Q: The target is a resolvase/invertase-type recombinase catalytic domain-containing protein from Bacillales: MKAIYVRVSTEEQAIKGSSIDSQIEACVKKAGTTNVLKYADEGFSGELLERPALNRLREDARKGLITELICYDPDRLSRKLMNQLIIDDELRKKGIVLTFVNGEYADSPEGQLFFFNERSHF

The starting binder is a nanobody: EVQLVESGGGLVQPGRSLTLSCAASGSSLRGYELGWYRQAPGKQRELVAAILVSYTDYADSVKGRFTISRDNAKNSIYLQMNSLRPEDTALYYCARIASTPGEETYWGQGTQVTVSS

Computed backbone of the complex, before any changes:
Amino acid sequence: MKAIYVRVSTEEQAIKGSSIDSQIEACVKKAGTTNVLKYADEGFSGELLERPALNRLREDARKGLITELICYDPDRLSRKLMNQLIIDDELRKKGIVLTFVNGEYADSPEGQLFFFNERSHF
Amino acid sequence: EVQLVESGGGLVQPGRSLTLSCAASGSSLRGYELGWYRQAPGKQRELVAAILVSYTDYADSVKGRFTISRDNAKNSIYLQMNSLRPEDTALYYCARIASTPGEETYWGQGTQVTVSS
């Protein structure tokens, strides 16, 4: 089943147009269906890997419930590249496709170099 | 606990229109996937239309004829049914659809739509 992950920080909740609903709508449009598993962390920073809905998503992924994960951009998964790579690796090992509404990992040359170097050390 | 009550069903001639309404009480519909299902005699219940936030999804058999909408202020959803056909005859249910493991789908009791000459 396709899944969506959305996250807003407490600061983002205070900003007009930064609602969790906007991310849900963008991810559902990318999925092409309303029939998705929805994982939402409202009021959580992207600095830490441990978040309630993200933790549940990772467990459900291990159980084989998810075939594709859709997220608005890599920052929604985590503000830290290493944590993005940890999640990506977990999903890939389970055959789960990770899709972003807005771009891919490291859309810039600098980001692509970071991603390549991190994978080279594994 | 959410309670869902459908209304607006009835007997209509082919080619006519109906609007179904579903009012919720006991809990808000905000943030949930909502839908209309139908069950004809001797058939399985099938999804007709669903809405999540403002994104809508439709069964192929009703695309272009049916429109789902929601009104959060009234805690309600609607189904506009145009160009009705005899094969649309069914008991129509609204639902608050489970979207995470461990959630329950909540159903209304249904409203009958009969399309007949």

Where do they meet?

A: The nanobody's CDR2 lies against a target helix, from Asp21 to Lys29, and the following loop around Thr34. CDR1 touches both, while CDR3 runs beside a target strand at Leu37 and Lys38. Numbering is sequential along each chain, not an antibody scheme. The structures are computed, and each change in binding is a prediction model's assessment of the interface, not a measurement.

Q: What does T100D do?

A: Thr100 in CDR3 rests against the target's Lys38. The design is predicted to bind worse than its parent, the best design so far. Asp100 contacts target Tyr39 and forms a salt bridge with Arg56, but also sits near the target's Asp60. Repulsion between the acids may outweigh the gains.

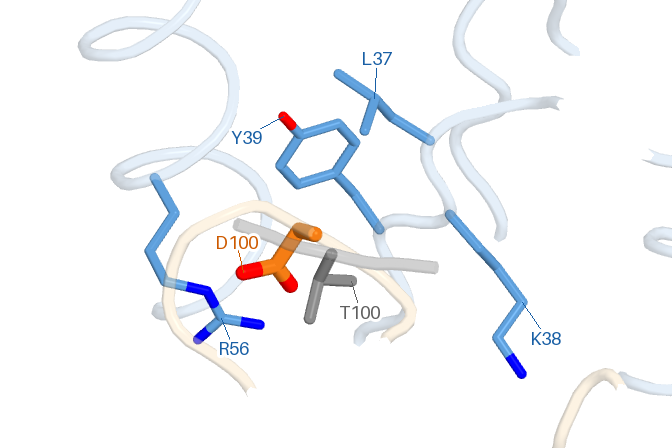
T100D beside target Leu37, Lys38, Tyr39 and Arg56, with the old side chain gray, the new one orange and target residues blue. Throughout, dashed lines are the polar contacts of just the one model drawn; the text counts only contacts that most of the models share.

Q: And R30N, in CDR1?

A: Arg30 makes a salt bridge with Asp21 on the target helix. Predicted binding is about the same, so the parent stays. Asn30 only grazes Asp21, which suggests the bridge contributes little, as is common for charge pairs exposed to water.

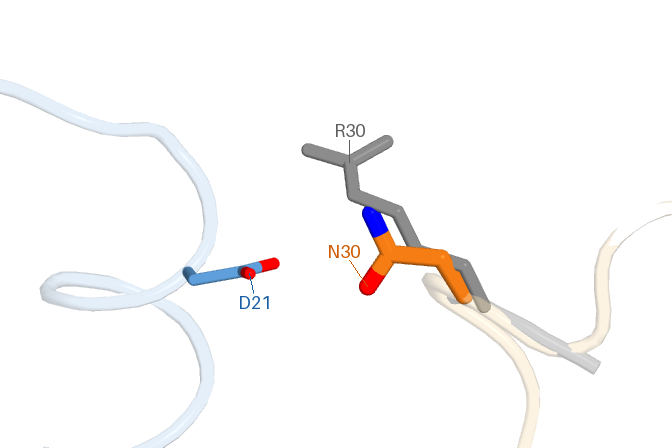
R30N beside target Asp21.

Q: How does E33D/I51L fare?

A: Glu33 in CDR1 lies against target Thr34 and hydrogen-bonds to it, while Ile51 in CDR2 just brushes the same residue. Predicted binding is sharply reduced, and the binder can no longer be placed reliably. The shorter aspartate might fall short of Thr34, but this design alone cannot separate the swaps.

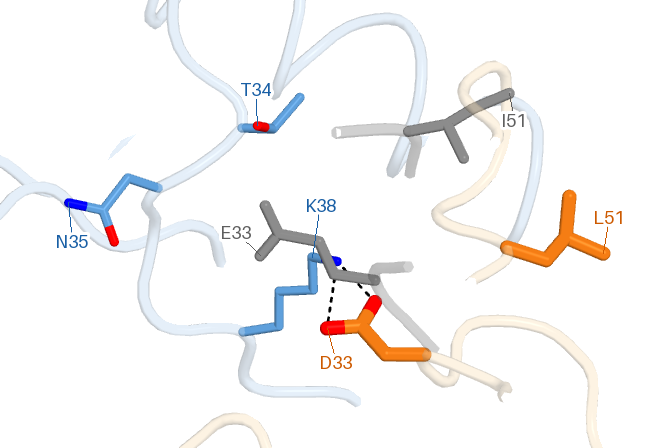
E33D/I51L near target Thr34, Asn35 and Lys38.

Q: What about L34V?

A: The binder's Leu34, in CDR1, makes no consistent contact with the target. Predicted binding is essentially unchanged, and the swap is not kept. Valine stays out of the interface too, so a smaller hydrophobic side chain seems tolerated here.

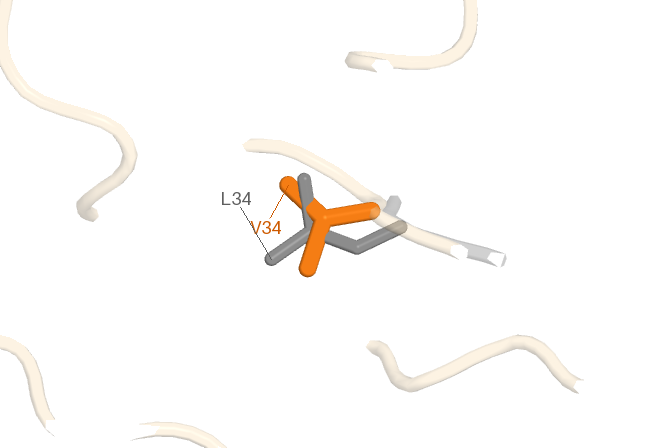
L34V, with no target residue near enough to draw.

Q: What happens with Y55P?

A: Tyr55 in CDR2 spreads across the target's Val28, Lys29, Gly32, Thr33 and Thr34, where helix turns into loop. This design is far less likely to bind, by the model, and has no dependable pose. Proline probably gives up that broad aromatic cover, and its constrained backbone may distort CDR2.

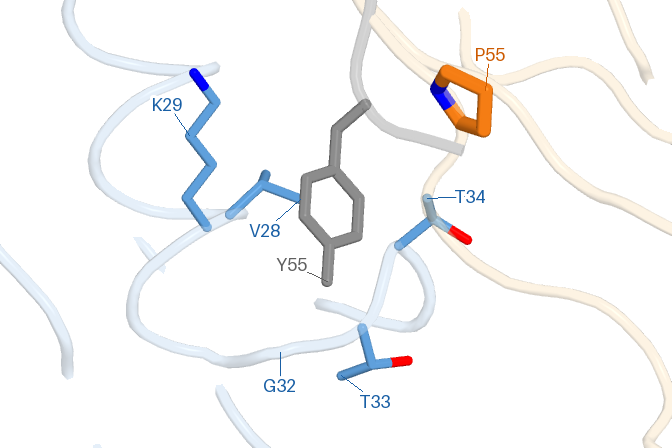
Y55P laid onto the parent's pose, with target Val28, Lys29, Gly32, Thr33 and Thr34.

Q: What does I51L do by itself?

A: Ile51 has only glancing contact with target Thr34. The swap is predicted to weaken binding. Leucine touches Thr34 just as lightly, so the contacts don't explain the loss. The drop is smaller than with E33D/I51L, implying that E33D does additional harm in that pair.

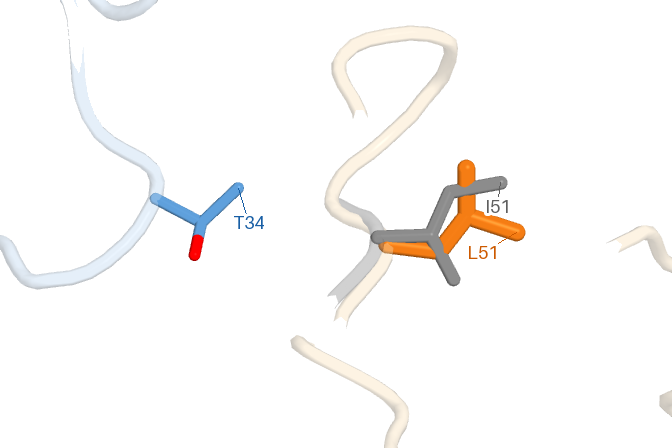
I51L beside target Thr34.

Q: And E33Y/L34V?

A: Glu33 hydrogen-bonds to target Thr34, while the binder's Leu34 is away from the interface. The design is predicted to bind much worse, with its placement uncertain. Since L34V alone is neutral, suspicion falls on Tyr33, whose ring may be too bulky beside the target loop.

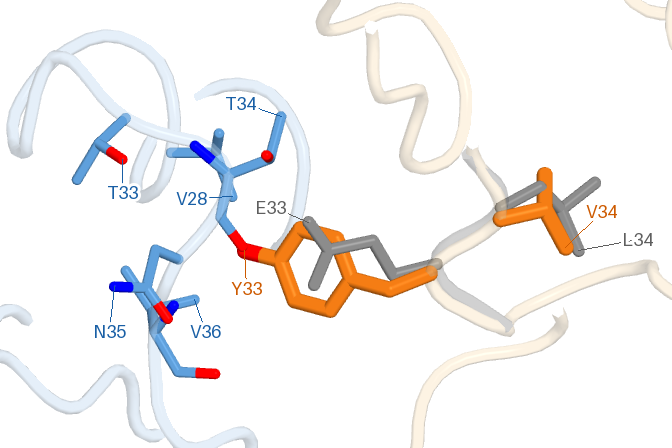
E33Y/L34V laid onto the parent's pose, with target Val28, Thr33, Thr34, Asn35 and Val36.

Q: What comes of Y55W/S99K?

A: Tyr55 covers the target's helix-to-loop turn, and Ser99 in CDR3 shares a backbone-to-backbone hydrogen bond with target Lys38. Predicted binding is reduced, and no trustworthy pose emerges. Tryptophan may fit the turn poorly, or Lys99 may be repelled by Lys38; either could be responsible.

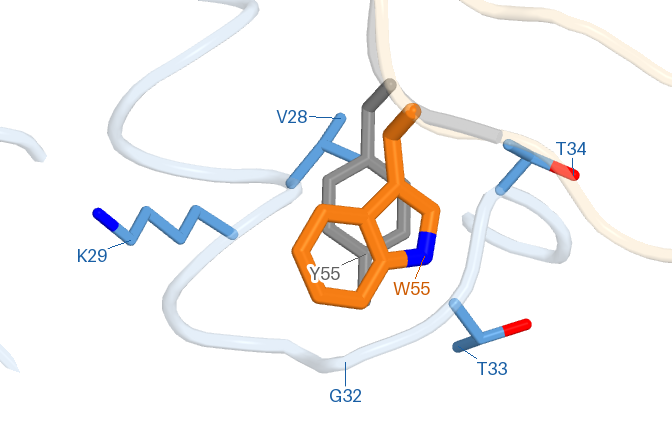
Y55W against target Val28, Lys29, Gly32, Thr33 and Thr34.

Q: How about V53F/P101A?

A: Val53 in CDR2 nestles among Asp21, Ile24 and Glu25 on the target helix, and Pro101 in CDR3 leans on target Leu37. The pair is predicted to weaken binding greatly, leaving the new contacts unclear. Phenylalanine could crowd the helix, and alanine could loosen a loop that proline stiffens, but neither effect is isolated.

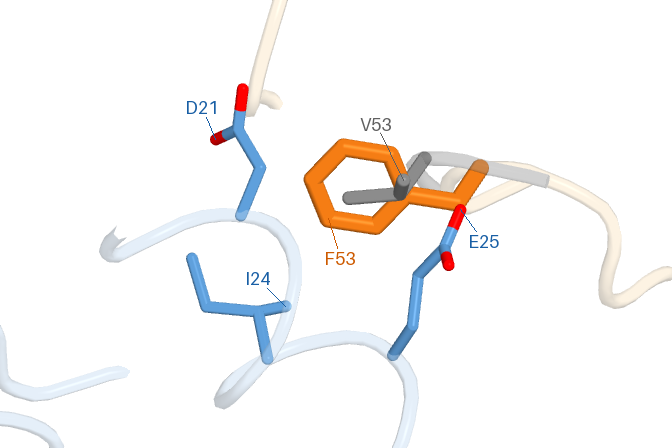
V53F against target Asp21, Ile24 and Glu25.

Q: What does D57E change?

A: Asp57 in CDR2 hydrogen-bonds to target Thr33. The design is about as likely to bind as the parent, by the model, so the starting sequence remains the parent. The longer glutamate lies against both Thr33 and Thr34 of the target and hydrogen-bonds to each. The cost of ordering a more flexible side chain may cancel those added contacts.

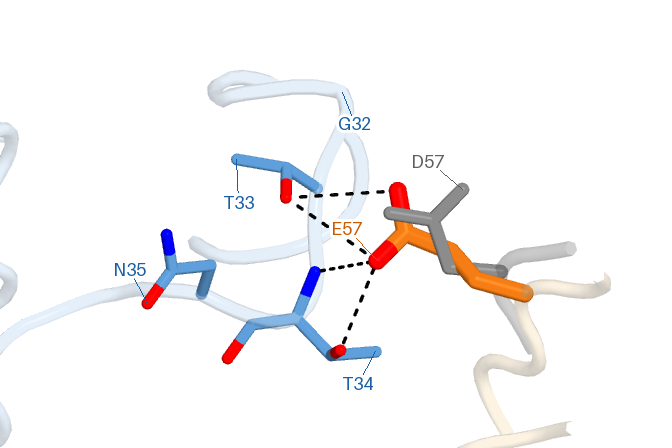
D57E beside target Gly32, Thr33, Thr34 and Asn35.

Q: And L52I?

A: Leu52 in CDR2 sits against the target's Ile24, Val28 and Thr34, a largely hydrophobic patch between helix and loop. Predicted binding is improved, and this design becomes the parent. Ile52 touches the same residues, while the binder's Asp57 loses its hydrogen bond to target Thr33. Branching closer to the backbone may suit the patch, though the contacts show no clear cause.

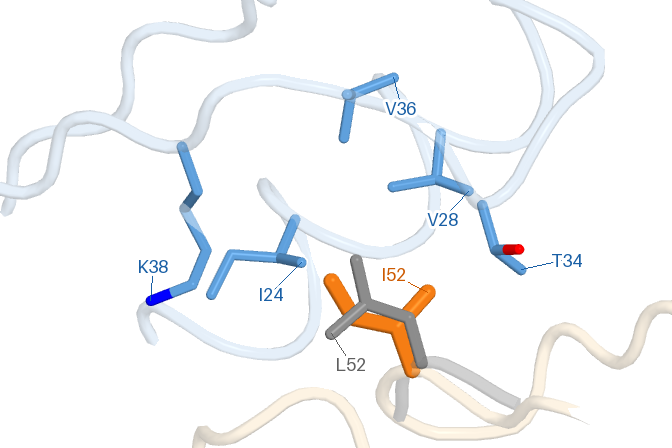
L52I among target Ile24, Val28, Thr34, Val36 and Lys38.

Q: What does R30Y/P101Q do to that parent?

A: Arg30 pairs with target Asp21, and Pro101 rests on target Leu37. Predicted binding falls steeply, and the model finds no convincing arrangement. The tolerance of R30N hints that losing proline matters more, although a bulky tyrosine at position 30 could cause trouble of its own.

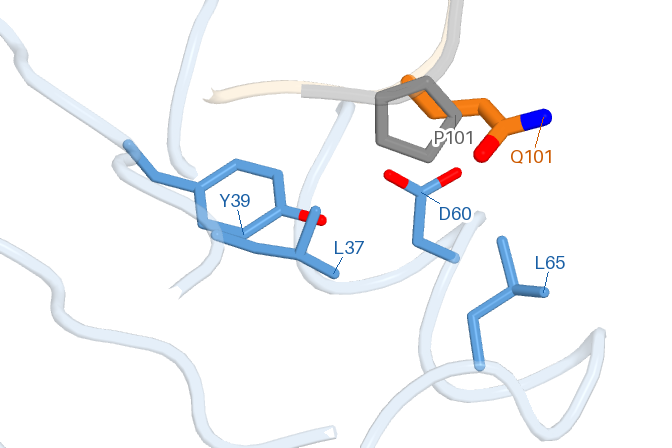
P101Q near target Leu37, Tyr39, Asp60 and Leu65.

Q: And V53H/P101E?

A: Val53 fits against the target helix, and Pro101 against the strand at Leu37. This design is predicted to bind far worse, with no reliable pose to inspect. Histidine may be too large for valine's place, and glutamate brings charge to a hydrophobic contact. Each design lacking Pro101 fares badly, but each also carries another swap.

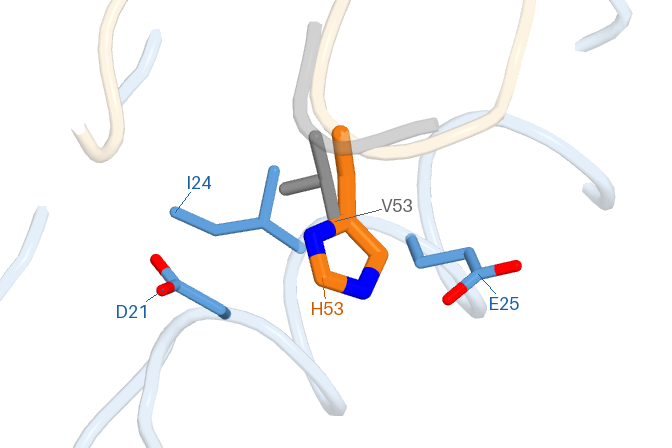
V53H against target Asp21, Ile24 and Glu25.

Q: What happens with T100L?

A: Thr100 contacts target Lys38. The swap is predicted to strengthen binding and is carried forward alongside L52I. Leu100 now lies against the target's Leu37, Tyr39 and Arg56, and the binder's Glu33 gains a salt bridge with Lys38. Leucine probably suits the nonpolar surface formed by a leucine, an aromatic ring and arginine's hydrocarbon stem, without the charge conflict that aspartate meets there.

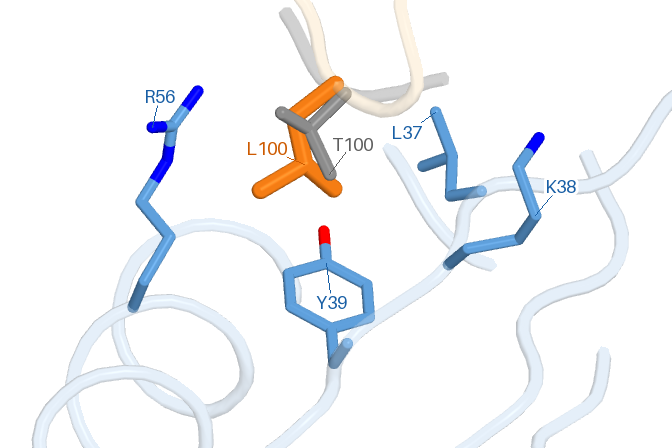
T100L beside target Leu37, Lys38, Tyr39 and Arg56.

Q: How does E33Q/S99D fare?

A: In this parent, Glu33 hydrogen-bonds to target Thr34 and pairs with target Lys38, whose backbone is bonded to that of Ser99. The design is more likely to bind, by the model, and becomes the parent. Gln33 hydrogen-bonds to the backbone of Thr34. Asp99 keeps the backbone bond and takes over the salt bridge with Lys38, which also gains a hydrogen bond with the backbone of the binder's Gly31. The negative charge may be better placed at 99, or a neutral residue may suit 33; the credit cannot be divided.

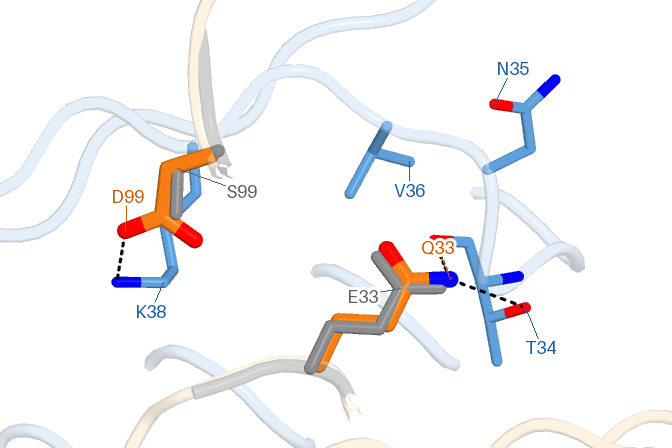
E33Q/S99D near target Thr34, Asn35, Val36 and Lys38.

Q: What about G31W?

A: Gly31 in CDR1 meets target Lys38 through its backbone. Predicted binding hardly moves, and the parent stays. Trp31 presses against the target's Ile24, Lys38 and Ala40, but the binder's Ile52 loses touch with Ile24. Its Arg30 also switches from target Asp21 to Glu42, and its Asp57 gains hydrogen bonds to target Thr34. The large ring seems to trade some contacts for others.

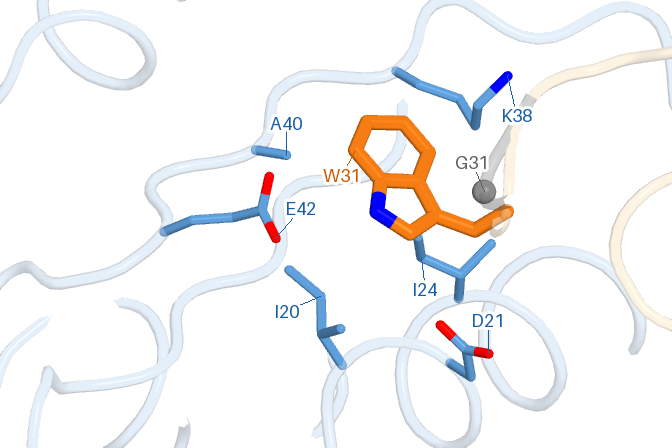
G31W among target Ile20, Asp21, Ile24, Lys38, Ala40 and Glu42.

Q: And I52L/S99 restored, that is, I52L/D99S?

A: Ile52 contacts the target's Ile24, Val28, Thr34 and Lys38, while Asp99 holds Lys38 by backbone bond and salt bridge. Predicted binding is roughly unchanged, so the parent is retained. Leu52 keeps the hydrophobic patch, Ser99 keeps the backbone bond without the bridge, and the binder's Asp57 picks up hydrogen bonds to target Thr33 and Thr34. With Gln33 and Leu100 present, Ile52 and Asp99 appear dispensable as a pair, perhaps because those bonds compensate.

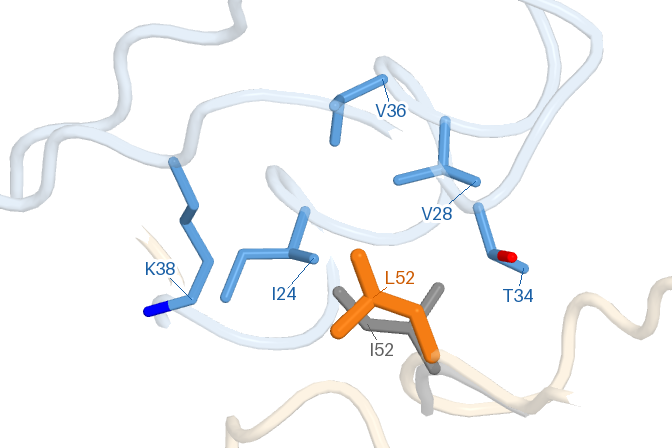
I52L among target Ile24, Val28, Thr34, Val36 and Lys38.

Q: Which design is best overall?

A: The one carrying E33Q/L52I/S99D/T100L, which has a confidently modelled interface and is predicted to bind far better than the start: EVQLVESGGGLVQPGRSLTLSCAASGSSLRGYQLGWYRQAPGKQRELVAAIIVSYTDYADSVKGRFTISRDNAKNSIYLQMNSLRPEDTALYYCARIADLPGEETYWGQGTQVTVSS

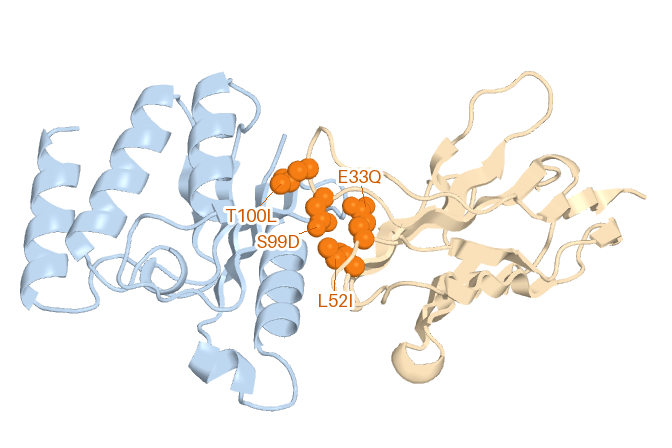
The whole final complex, with the target pale blue, the binder pale orange and side chains that differ from the start as orange spheres.

Q: So what does this target want from a binder?

A: The predictions favor a CDR2 that fits closely against the target's helix and loop: isoleucine or leucine at 52, a compact valine at 53, Ser54 hydrogen-bonding to target Glu25, and tyrosine at 55 covering the turn. In CDR3, they favor a backbone bond from position 99 to target Lys38, with aspartate an optional charge partner, then a hydrophobic leucine at 100 and probably proline at 101, both against target Leu37. In CDR1, position 33 seems to need a polar side chain of glutamine's length to reach target Thr34.

They disfavor an acid at binder position 100, proline at 55 and leucine at 51. Less certainly, because the evidence comes from paired swaps, they disfavor rings at 53, a shorter or aromatic residue at 33, Trp55 combined with Lys99, and replacing Pro101. Binder positions 30, 31, 34 and 57 each tolerate a swap, but the extra contacts made at 31 and 57 bring no predicted gain.